# Mutations in an antibody Fv designed against a DUF3717 domain-containing protein

Target, a DUF3717 domain-containing protein from Burkholderiales: MDITLSELEEAINYWRSLRPSRGEERALSPEVDALATVYAMMIFKQEKTIPMEQIDHTSQQLLESWRNKGN

Starting Fv, numbered sequentially along each chain: VH: QVQLVQSGAEVKKPGASVKLSCKASGFTFTDSYMSWVRQAPGQGLEWMGEIDAEDGETNYAQKFQGRVTITADTSTSTAYMELSSLRSEDTAVYYCARIYTIKFERIGIILYLGIDSWGQGTLVTVSS VL: DIQMTQSPSSLSASVGDKVTITCHASQGFKVGLAWYQQKPGKAPKPLIYAVSILESGVPSRFSGGGSGADYTLTISSLQPEDFATYYCQQLLSYISTFGQGTKVEIK

Computed backbone of the complex, before any changes:
């Protein structure tokens, strides 16, 4: 139910490898941007875990896809 | 404790150039992104460009490409902005600003989060 | 370039009112958006970074958020010191842009 910082780091690196930044140097893919926002908020709030229910729908779907990778 | 102190007001004629300075203190200058933003009288904020103080790389708004040069002197912790071929429409207050960035090494990402410090502004007046 | 369309351009409000200002981005992302407050003759003051995080010393009556390509600044109960012009900024691309500003005036 809870996602850890470590799990979120793994998920971000997974999506970054599948959706590398293209075009503008600063721009992140939509997938990486969504997860990086959750990660940044956890760091700012000094939280080591966050309940999945408190994460936006897009990020929940990305985390579910990461956990089911190999589809 | 973070301070950005800009050079004084300038009066210029059309066709001249102006070079403004922004002295930084209270942070590691080489870790920062510095930006220049102007505001014409009664108008909104207009982003001009930025510089990575670490490697000197710049990005400029298309409107100013070819007329603006942003530089950084790491030995004095000072950012500069030079605007050439001045016109009356360039009359504005020019602000330097520090962009708050966070590097997340574990995920290989840099986030650009907003301006967290503004200089006091420098009025540049372009008149005949 | 990402265009930022800020609305309204101005509004009149009374002390105690709830005020909502929006910025519409031509391309929506979650984290590279900030809000600034500016009073006449002063440099802009940082209010919010990373869409929703308040700058140090900013009162809790200010809040930020976003959904899709629309981002909001809300003042839950307007105070006399909040009459100012507010700007959003996107830092999503290497070419940053500001909204055109929203002037909040006393009714």
């Amino acid at each position: 139910m809870d996602i850890t910082l470590s799990e979120l780091e793994e998920a971000i690196n997974y999506w970054r490898s599948l959706r590398p930044s293209r075009g503008e140097e600063r721009a992140l893919s939509p997938e990486v941007d969504a997860l990086a926002t959750v990660y940044a908020m956890m760091i700012f709030k000094q939280e080591k875990t966050i309940p999945m229910e408190q994460i936006d729908h897009t990020s929940q779907q990305l985390l579910e896809s990461w956990r089911n990778k190999g589809n | 404790q973070v301070q950005l102190v800009q050079s004084g007001a300038e009066v210029k004629k059309p066709g001249a150039s102006v070079k403004l300075s922004c002295k930084a203190s209270g942070f590691t200058f080489t870790d920062s992104y510095m930006s220049w933003v102007r505001q014409a009288p009664g108008q909104g904020l207009e982003w001009m460009g930025e510089i990575d103080a670490e490697d000197g790389e710049t990005n400029y708004a298309q409107k100013f490409q070819g007329r603006v040069t942003i530089t950084a002197d790491t030995s004095t912790s000072t950012a500069y902005m030079e605007l050439s071929s001045l016109r009356s429409e360039d009359t504005a207050v020019y602000y330097c600003a520090r962009i708050y960035t966070i590097k997340f090494e574990r995920i290989g990402i840099i986030l650009y989060l907003g301006i967290d410090s503004w200089g006091q502004g420098t009025l540049v007046t372009v008149s005949s | 370039d990402i265009q930022m369309t800020q609305s309204p351009s101005s509004l009149s409000a009374s002390v105690g009112d709830k005020v909502t200002i929006t910025c519409h981005a031509s391309q929506g992302f979650k984290v590279g958006l900030a809000w600034y407050q500016q009073k006449p003759g002063k440099a802009p003051k940082p209010l919010i970074y990373a869409v929703s995080i308040l700058e140090s010393g900013v009162p809790s009556r200010f809040s930020g958020g976003g959904s899709g390509a629309d981002y909001t600044l809300t003042i839950s109960s307007l105070q006399p010191e909040d009459f100012a012009t507010y700007y959003c900024q996107q830092l999503l691309s290497y070419i940053s842009t500001f909204g055109q500003g929203t002037k909040v005036e006393i009714k």

All structures and outcomes described here were predicted by a model, and none was measured experimentally.

## 1. VH Y112L/L113E

The predicted effect of VH Y112L/L113E, in CDR-H3, was negative relative to the starting design. In that parent, VH Leu113 packed against target Phe44, while VH Tyr112 only grazed target Arg26. The mutant could not be placed reliably on the target. A carboxylate probably suited the phenyl ring poorly, although the two mutations were not separated.

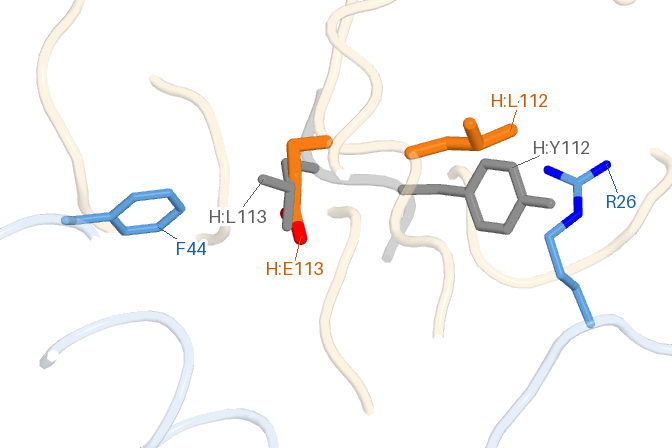
VH Y112L/L113E with target Arg26 and Phe44, showing old side chains in gray, new ones in orange and target residues in blue. These views use one predicted model apiece and draw its polar contacts as dashes; the text follows the consensus of the predictions, so the two can differ.

## 2. VH I109G / VL K30R

VH I109G with VL K30R was predicted to destabilize the complex. VH Ile109 had rested against target Arg16, Leu28 and Val32, and VL Lys30 against target Thr37. No dependable binding mode emerged for the mutant. Glycine may have removed useful nonpolar surface and loosened CDR-H3, but the arginine could also have contributed.

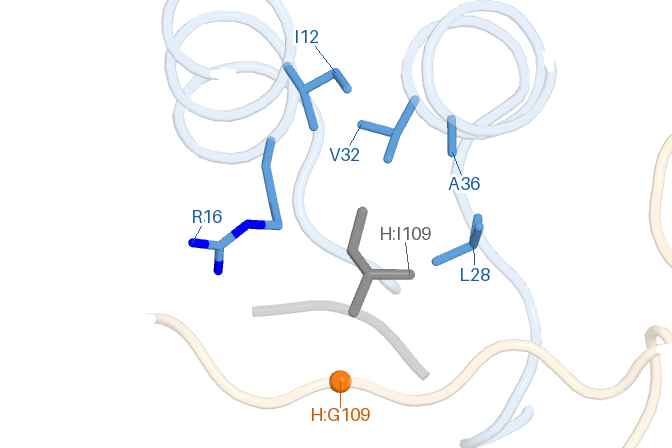
VH I109G, superimposed on the parent's pose, with target Ile12, Arg16, Leu28, Val32 and Ala36.

## 3. VH F104Y/Y112L

VH F104Y/Y112L had a negative predicted effect. VH Phe104 had occupied a hydrophobic patch formed by target Tyr39, Ala40 and Ile43, where an added hydroxyl might be costly to bury. That explanation remained tentative, because the mutant's placement was uncertain and VH Y112L was also present in mutant 1.

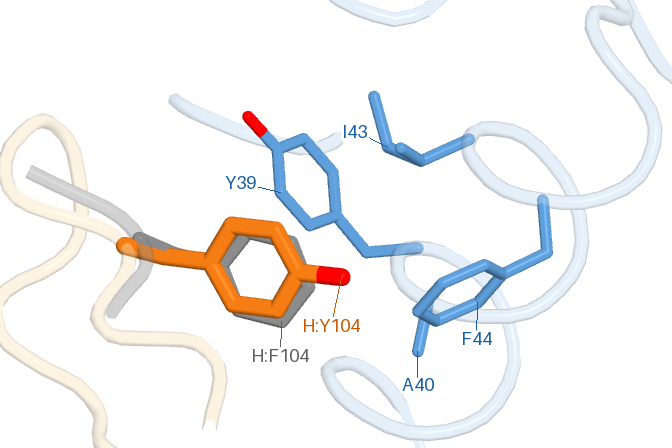
VH F104Y with target Tyr39, Ala40, Ile43 and Phe44.

## 4. VH R106S / VL Y49H

Combining VH R106S with the framework mutation VL Y49H was predicted to be destabilizing. VH Arg106 had formed a salt bridge with target Glu9 and a backbone hydrogen bond to target Asn13, whereas VL Tyr49 had no consistent contact. The mutant's pose was unresolved. Serine cannot preserve the charge pair, which offered a plausible explanation.

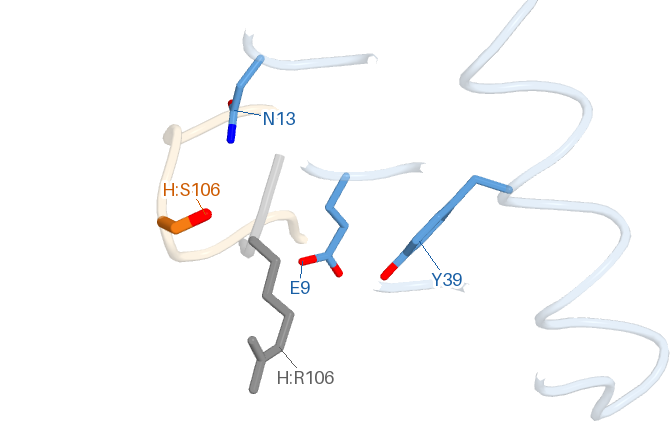
VH R106S with target Glu9, Asn13 and Tyr39.

## 5. VH F104M

VH F104M was predicted to stabilize the complex strongly, and this mutant replaced the starting design as the parent. Where VH Phe104 had contacted target Tyr39, Ala40 and Ile43, methionine lay against target Glu9, Ile12 and Tyr39 in a shifted pose. VH Ile102 moved from target Phe44 to target Tyr39 and Ala40, and VH Tyr100 took up packing against Phe44. VH Arg106 lost its packing against target Glu9 and its backbone hydrogen bond to target Asn13. The flexible, unbranched methionine probably let CDR-H3 settle against the target helices in a way the rigid ring had prevented.

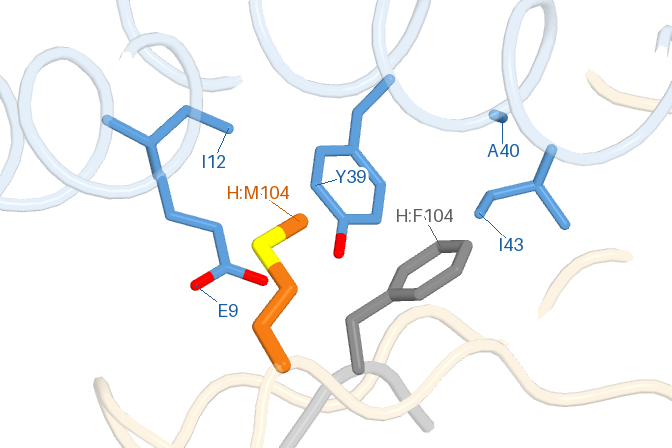
VH F104M with target Glu9, Ile12, Tyr39, Ala40 and Ile43.

## 6. VH I107D / VL K30S

For VH I107D with VL K30S, the predicted effect was negative. VH Ile107 had packed against target Glu9, Ile12 and Asn13, its backbone hydrogen-bonded to target Arg16. Aspartate only brushed Asn13 and Arg16, and VH Arg106 lost its salt bridge to Glu9. VL Ser30 exchanged lysine's packing against target Thr37 for an added hydrogen bond to target Asp33. The loss of packing in CDR-H3 seemed the likelier cause.

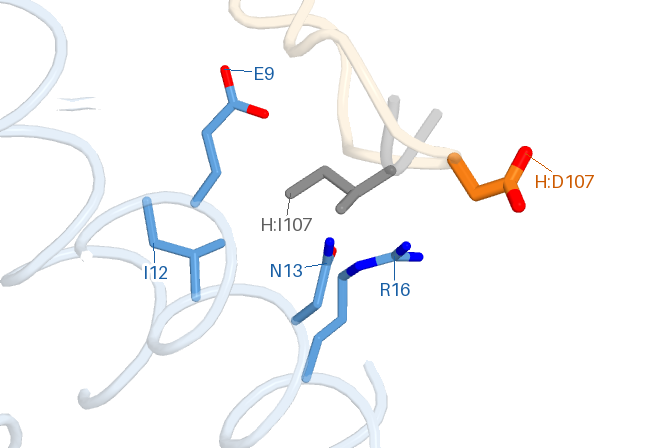
VH I107D with target Glu9, Ile12, Asn13 and Arg16.

## 7. VL F29S/K30S

The CDR-L1 pair VL F29S/K30S had a positive predicted effect and was carried forward. VL Phe29 had packed against target Asp33, and VL Lys30 against target Thr37. Both serines hydrogen-bonded to Asp33, and the backbone bond from VL position 30 to that residue persisted. Elsewhere, VL Asp1 and Gln27 reached target Glu25, while VH Glu50 lost its salt bridge to target Arg26. Small hydroxyl donors appeared to suit the Asp33 carboxylate, although neither serine could be credited alone.

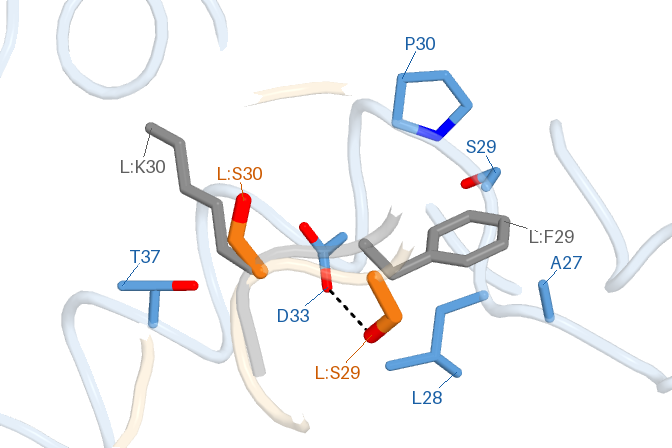
VL F29S/K30S with target residues Ala27, Leu28, Ser29, Pro30, Asp33 and Thr37.

## 8. VL V31E/I95L

Strong destabilization was predicted for VL V31E/I95L. In the parent, VL Val31 sat against target Ala36 and Thr37 with its backbone bonded to target Asp33, and VL Ile95 contacted target Glu25. The mutant had no trustworthy pose. Glutamate may have been repelled by Asp33, though an effect of the leucine in CDR-L3 could not be excluded.

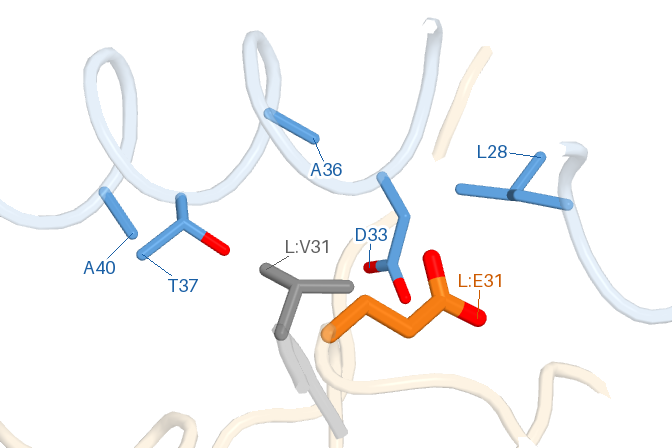
VL V31E with target Leu28, Asp33, Ala36, Thr37 and Ala40.

## 9. VL L92Y

The predicted effect of VL L92Y, in CDR-L3, was strongly negative. Tyrosine packed against target Glu25 and Ala27, as leucine had. VL Asp1 lost its backbone hydrogen bond to Glu25, but also its unfavorable proximity to that like charge. These contacts did not explain so large an effect; the ring may have been too bulky for this target loop.

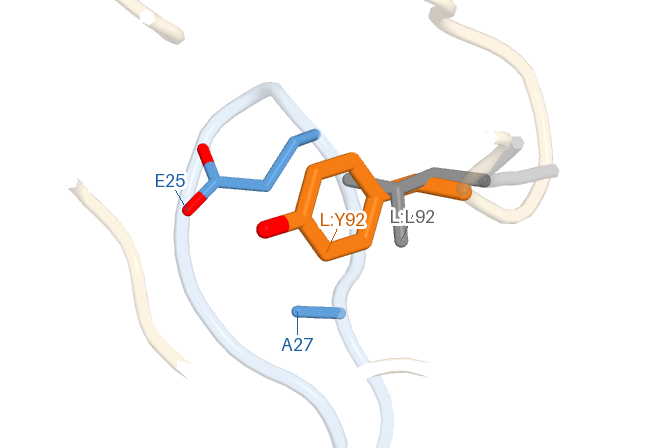
VL L92Y with target Glu25 and Ala27.

## 10. VH R106N / VL V31I

VH R106N with VL V31I was predicted to destabilize the complex markedly. VH Arg106 had hydrogen-bonded to target Ser6 and formed salt bridges with target Glu9 and Glu10; asparagine made only hydrogen bonds to Glu9. VL Ile31 kept valine's contacts with target Asp33 and Thr37 but lost target Ala36, and VL Ser30 lost its backbone bond to Asp33. Lost charge pairing, crowding of CDR-L1 or both could have been responsible.

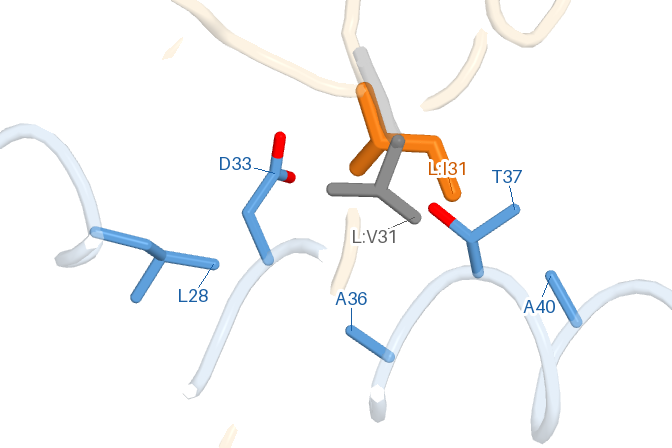
VL V31I with target Leu28, Asp33, Ala36, Thr37 and Ala40.

## 11. VH G108T / VL V31Y

VH G108T together with VL V31Y had a large negative predicted effect. VH position 108 made only glancing contact with target Arg16 before and after. VL Tyr31 lay against target Leu28 and Asp33, giving up valine's backbone bond to Asp33 and its packing against target Ala36 and Thr37. VH Ile107 also lost its backbone bond to Arg16. Tyrosine probably did not fit valine's site, and threonine may have distorted CDR-H3.

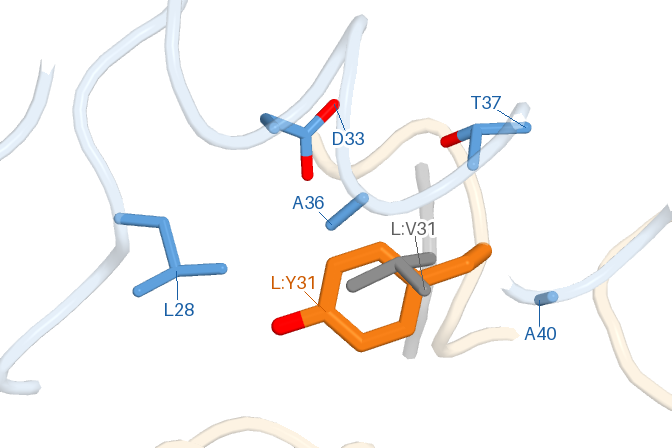
VL V31Y with target Leu28, Asp33, Ala36, Thr37 and Ala40.

## 12. VH I107D

On its own, VH I107D was predicted to destabilize the complex. Isoleucine's packing against target Glu9, Ile12 and Asn13 and its backbone bond to target Arg16 gave way to a marginal contact with Arg16. New backbone bonds from VH Glu105 and Arg106 to Glu9 evidently did not compensate. This supported the interpretation of mutant 6 and suggested that the helix face preferred a nonpolar partner.

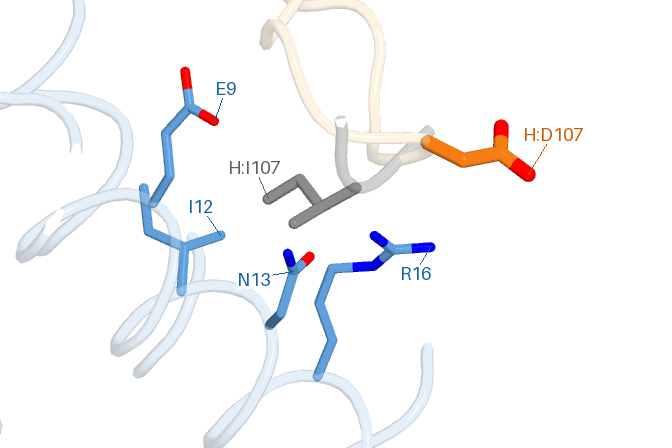
VH I107D with target Glu9, Ile12, Asn13 and Arg16.

## 13. VL I53L/I95T

VL I53L/I95T was predicted to stabilize the complex and became the parent. In CDR-L2, VL Leu53 retained isoleucine's contacts with target Met41 and Phe44 but not target Ala40. VL Thr95 packed against target Glu25, as isoleucine had, and VL Val31 gained a backbone hydrogen bond to target Thr37. Leucine's different branching may have seated VL better, or the polar threonine may have suited the charged loop; their contributions were not separated.

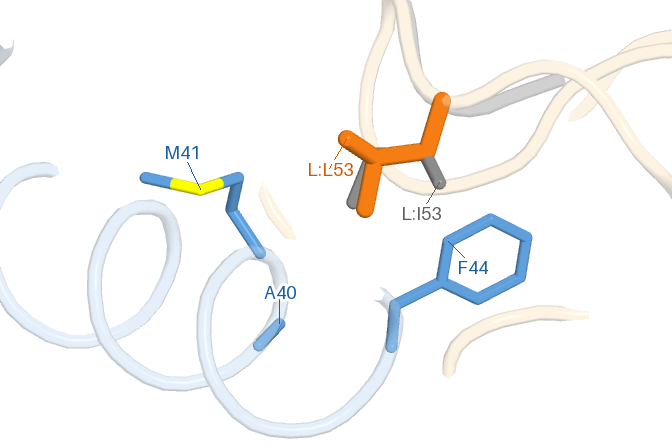
VL I53L with target Ala40, Met41 and Phe44.

## 14. VH I107V / VL Y94P

A negative effect was predicted for VH I107V with VL Y94P. VH Val107 preserved isoleucine's contacts and added packing against target Arg16. VL Tyr94 had lain against target Arg26, whereas proline contacted target Glu25, which VL Leu92 no longer reached. Removing the aromatic ring and constraining CDR-L3 seemed the more likely cause, although VH Met104 also lost contact with target Glu9.

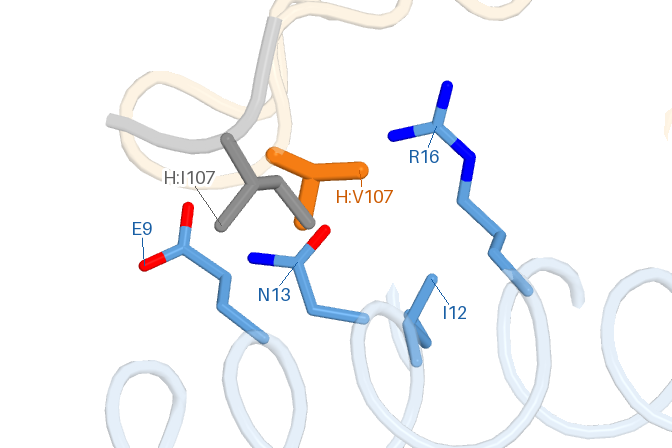
VH I107V with target Glu9, Ile12, Asn13 and Arg16.

## 15. VH L113A / VL L92V

The mutant carrying VH L113A and VL L92V was predicted to form a far less stable complex. VH Ala113 contacted target Phe44 in place of leucine's partner, target Ala40. VL Val92 lost leucine's packing against target Glu25 and Ala27, and the hydrogen bonds from VL Ser29 and Val31 to target Asp33 disappeared. Shortening both side chains may have unseated the neighboring loops.

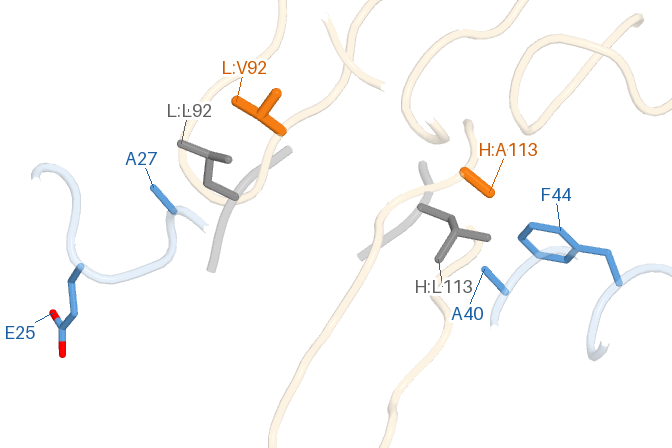
VH L113A and VL L92V with target Glu25, Ala27, Ala40 and Phe44.

## 16. VL Q27N

The predicted effect of VL Q27N was essentially neutral, and the parent was retained. VL Gln27 had packed against target Glu25 and Ala27, which the shorter asparagine only skimmed. This CDR-L1 contact therefore appeared to contribute little.

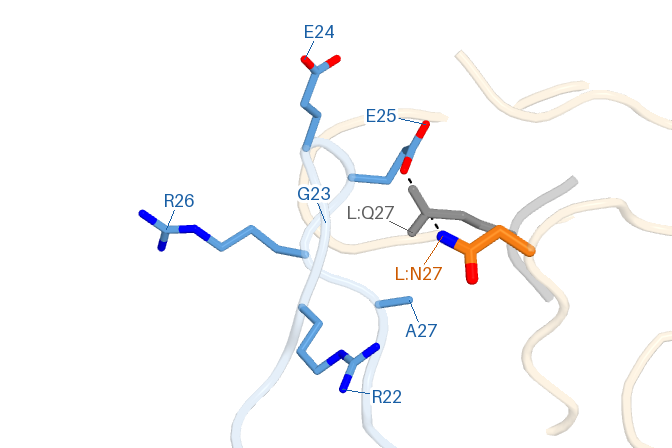
VL Q27N with target Arg22, Gly23, Glu24, Glu25, Arg26 and Ala27.

## Final design and target preferences

The best design was mutant 13, which carried VH F104M and VL F29S/K30S/I53L/I95T. Its interface was modelled with confidence, and its complex was predicted to be far more stable than the starting one.

Final Fv: VH: QVQLVQSGAEVKKPGASVKLSCKASGFTFTDSYMSWVRQAPGQGLEWMGEIDAEDGETNYAQKFQGRVTITADTSTSTAYMELSSLRSEDTAVYYCARIYTIKMERIGIILYLGIDSWGQGTLVTVSS VL: DIQMTQSPSSLSASVGDKVTITCHASQGSSVGLAWYQQKPGKAPKPLIYAVSLLESGVPSRFSGGGSGADYTLTISSLQPEDFATYYCQQLLSYTSTFGQGTKVEIK

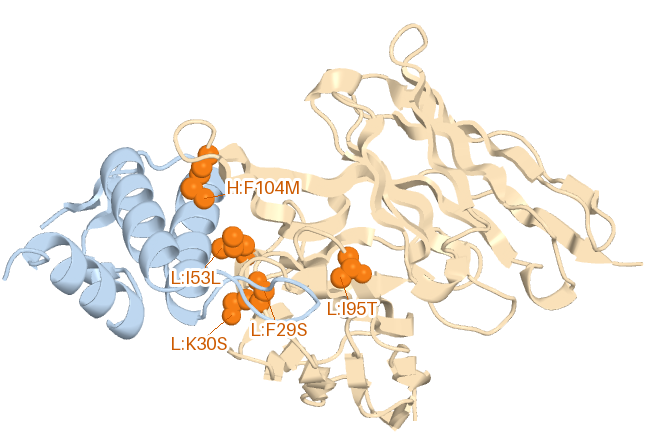
The final complex, with the target in pale blue, the binder in pale orange and side chains that differ from the start as orange spheres.

Against the target helices, the predictions favored a largely nonpolar CDR-H3. Methionine was preferred to phenylalanine at VH 104, beside target Ile12 and Tyr39, and isoleucine to aspartate at VH 107. VH Ile102, Ile109, Leu111 and Leu113 extended this surface, while VH Tyr100, VL Tyr49 and VL Leu53 gathered around target Phe44.

Near target Asp33, the predictions favored small hydrogen-bond donors at VL 29 and 30, followed by a compact valine at VL 31 against target Ala36 and Thr37. The target loop from Glu25 to Ala27 was best matched by leucine at VL 92, alongside VL Tyr94 and Thr95, with either amide tolerated at VL 27.

The predictions argued most directly against aspartate at VH 107 and tyrosine at VL 92. Less certainly, because the evidence came from paired mutations, they disfavored acidic or larger residues at VL 31, glutamate at VH 113, proline at VL 94, loss of VH Arg106, and shorter side chains at VH 109, VH 113 or VL 92.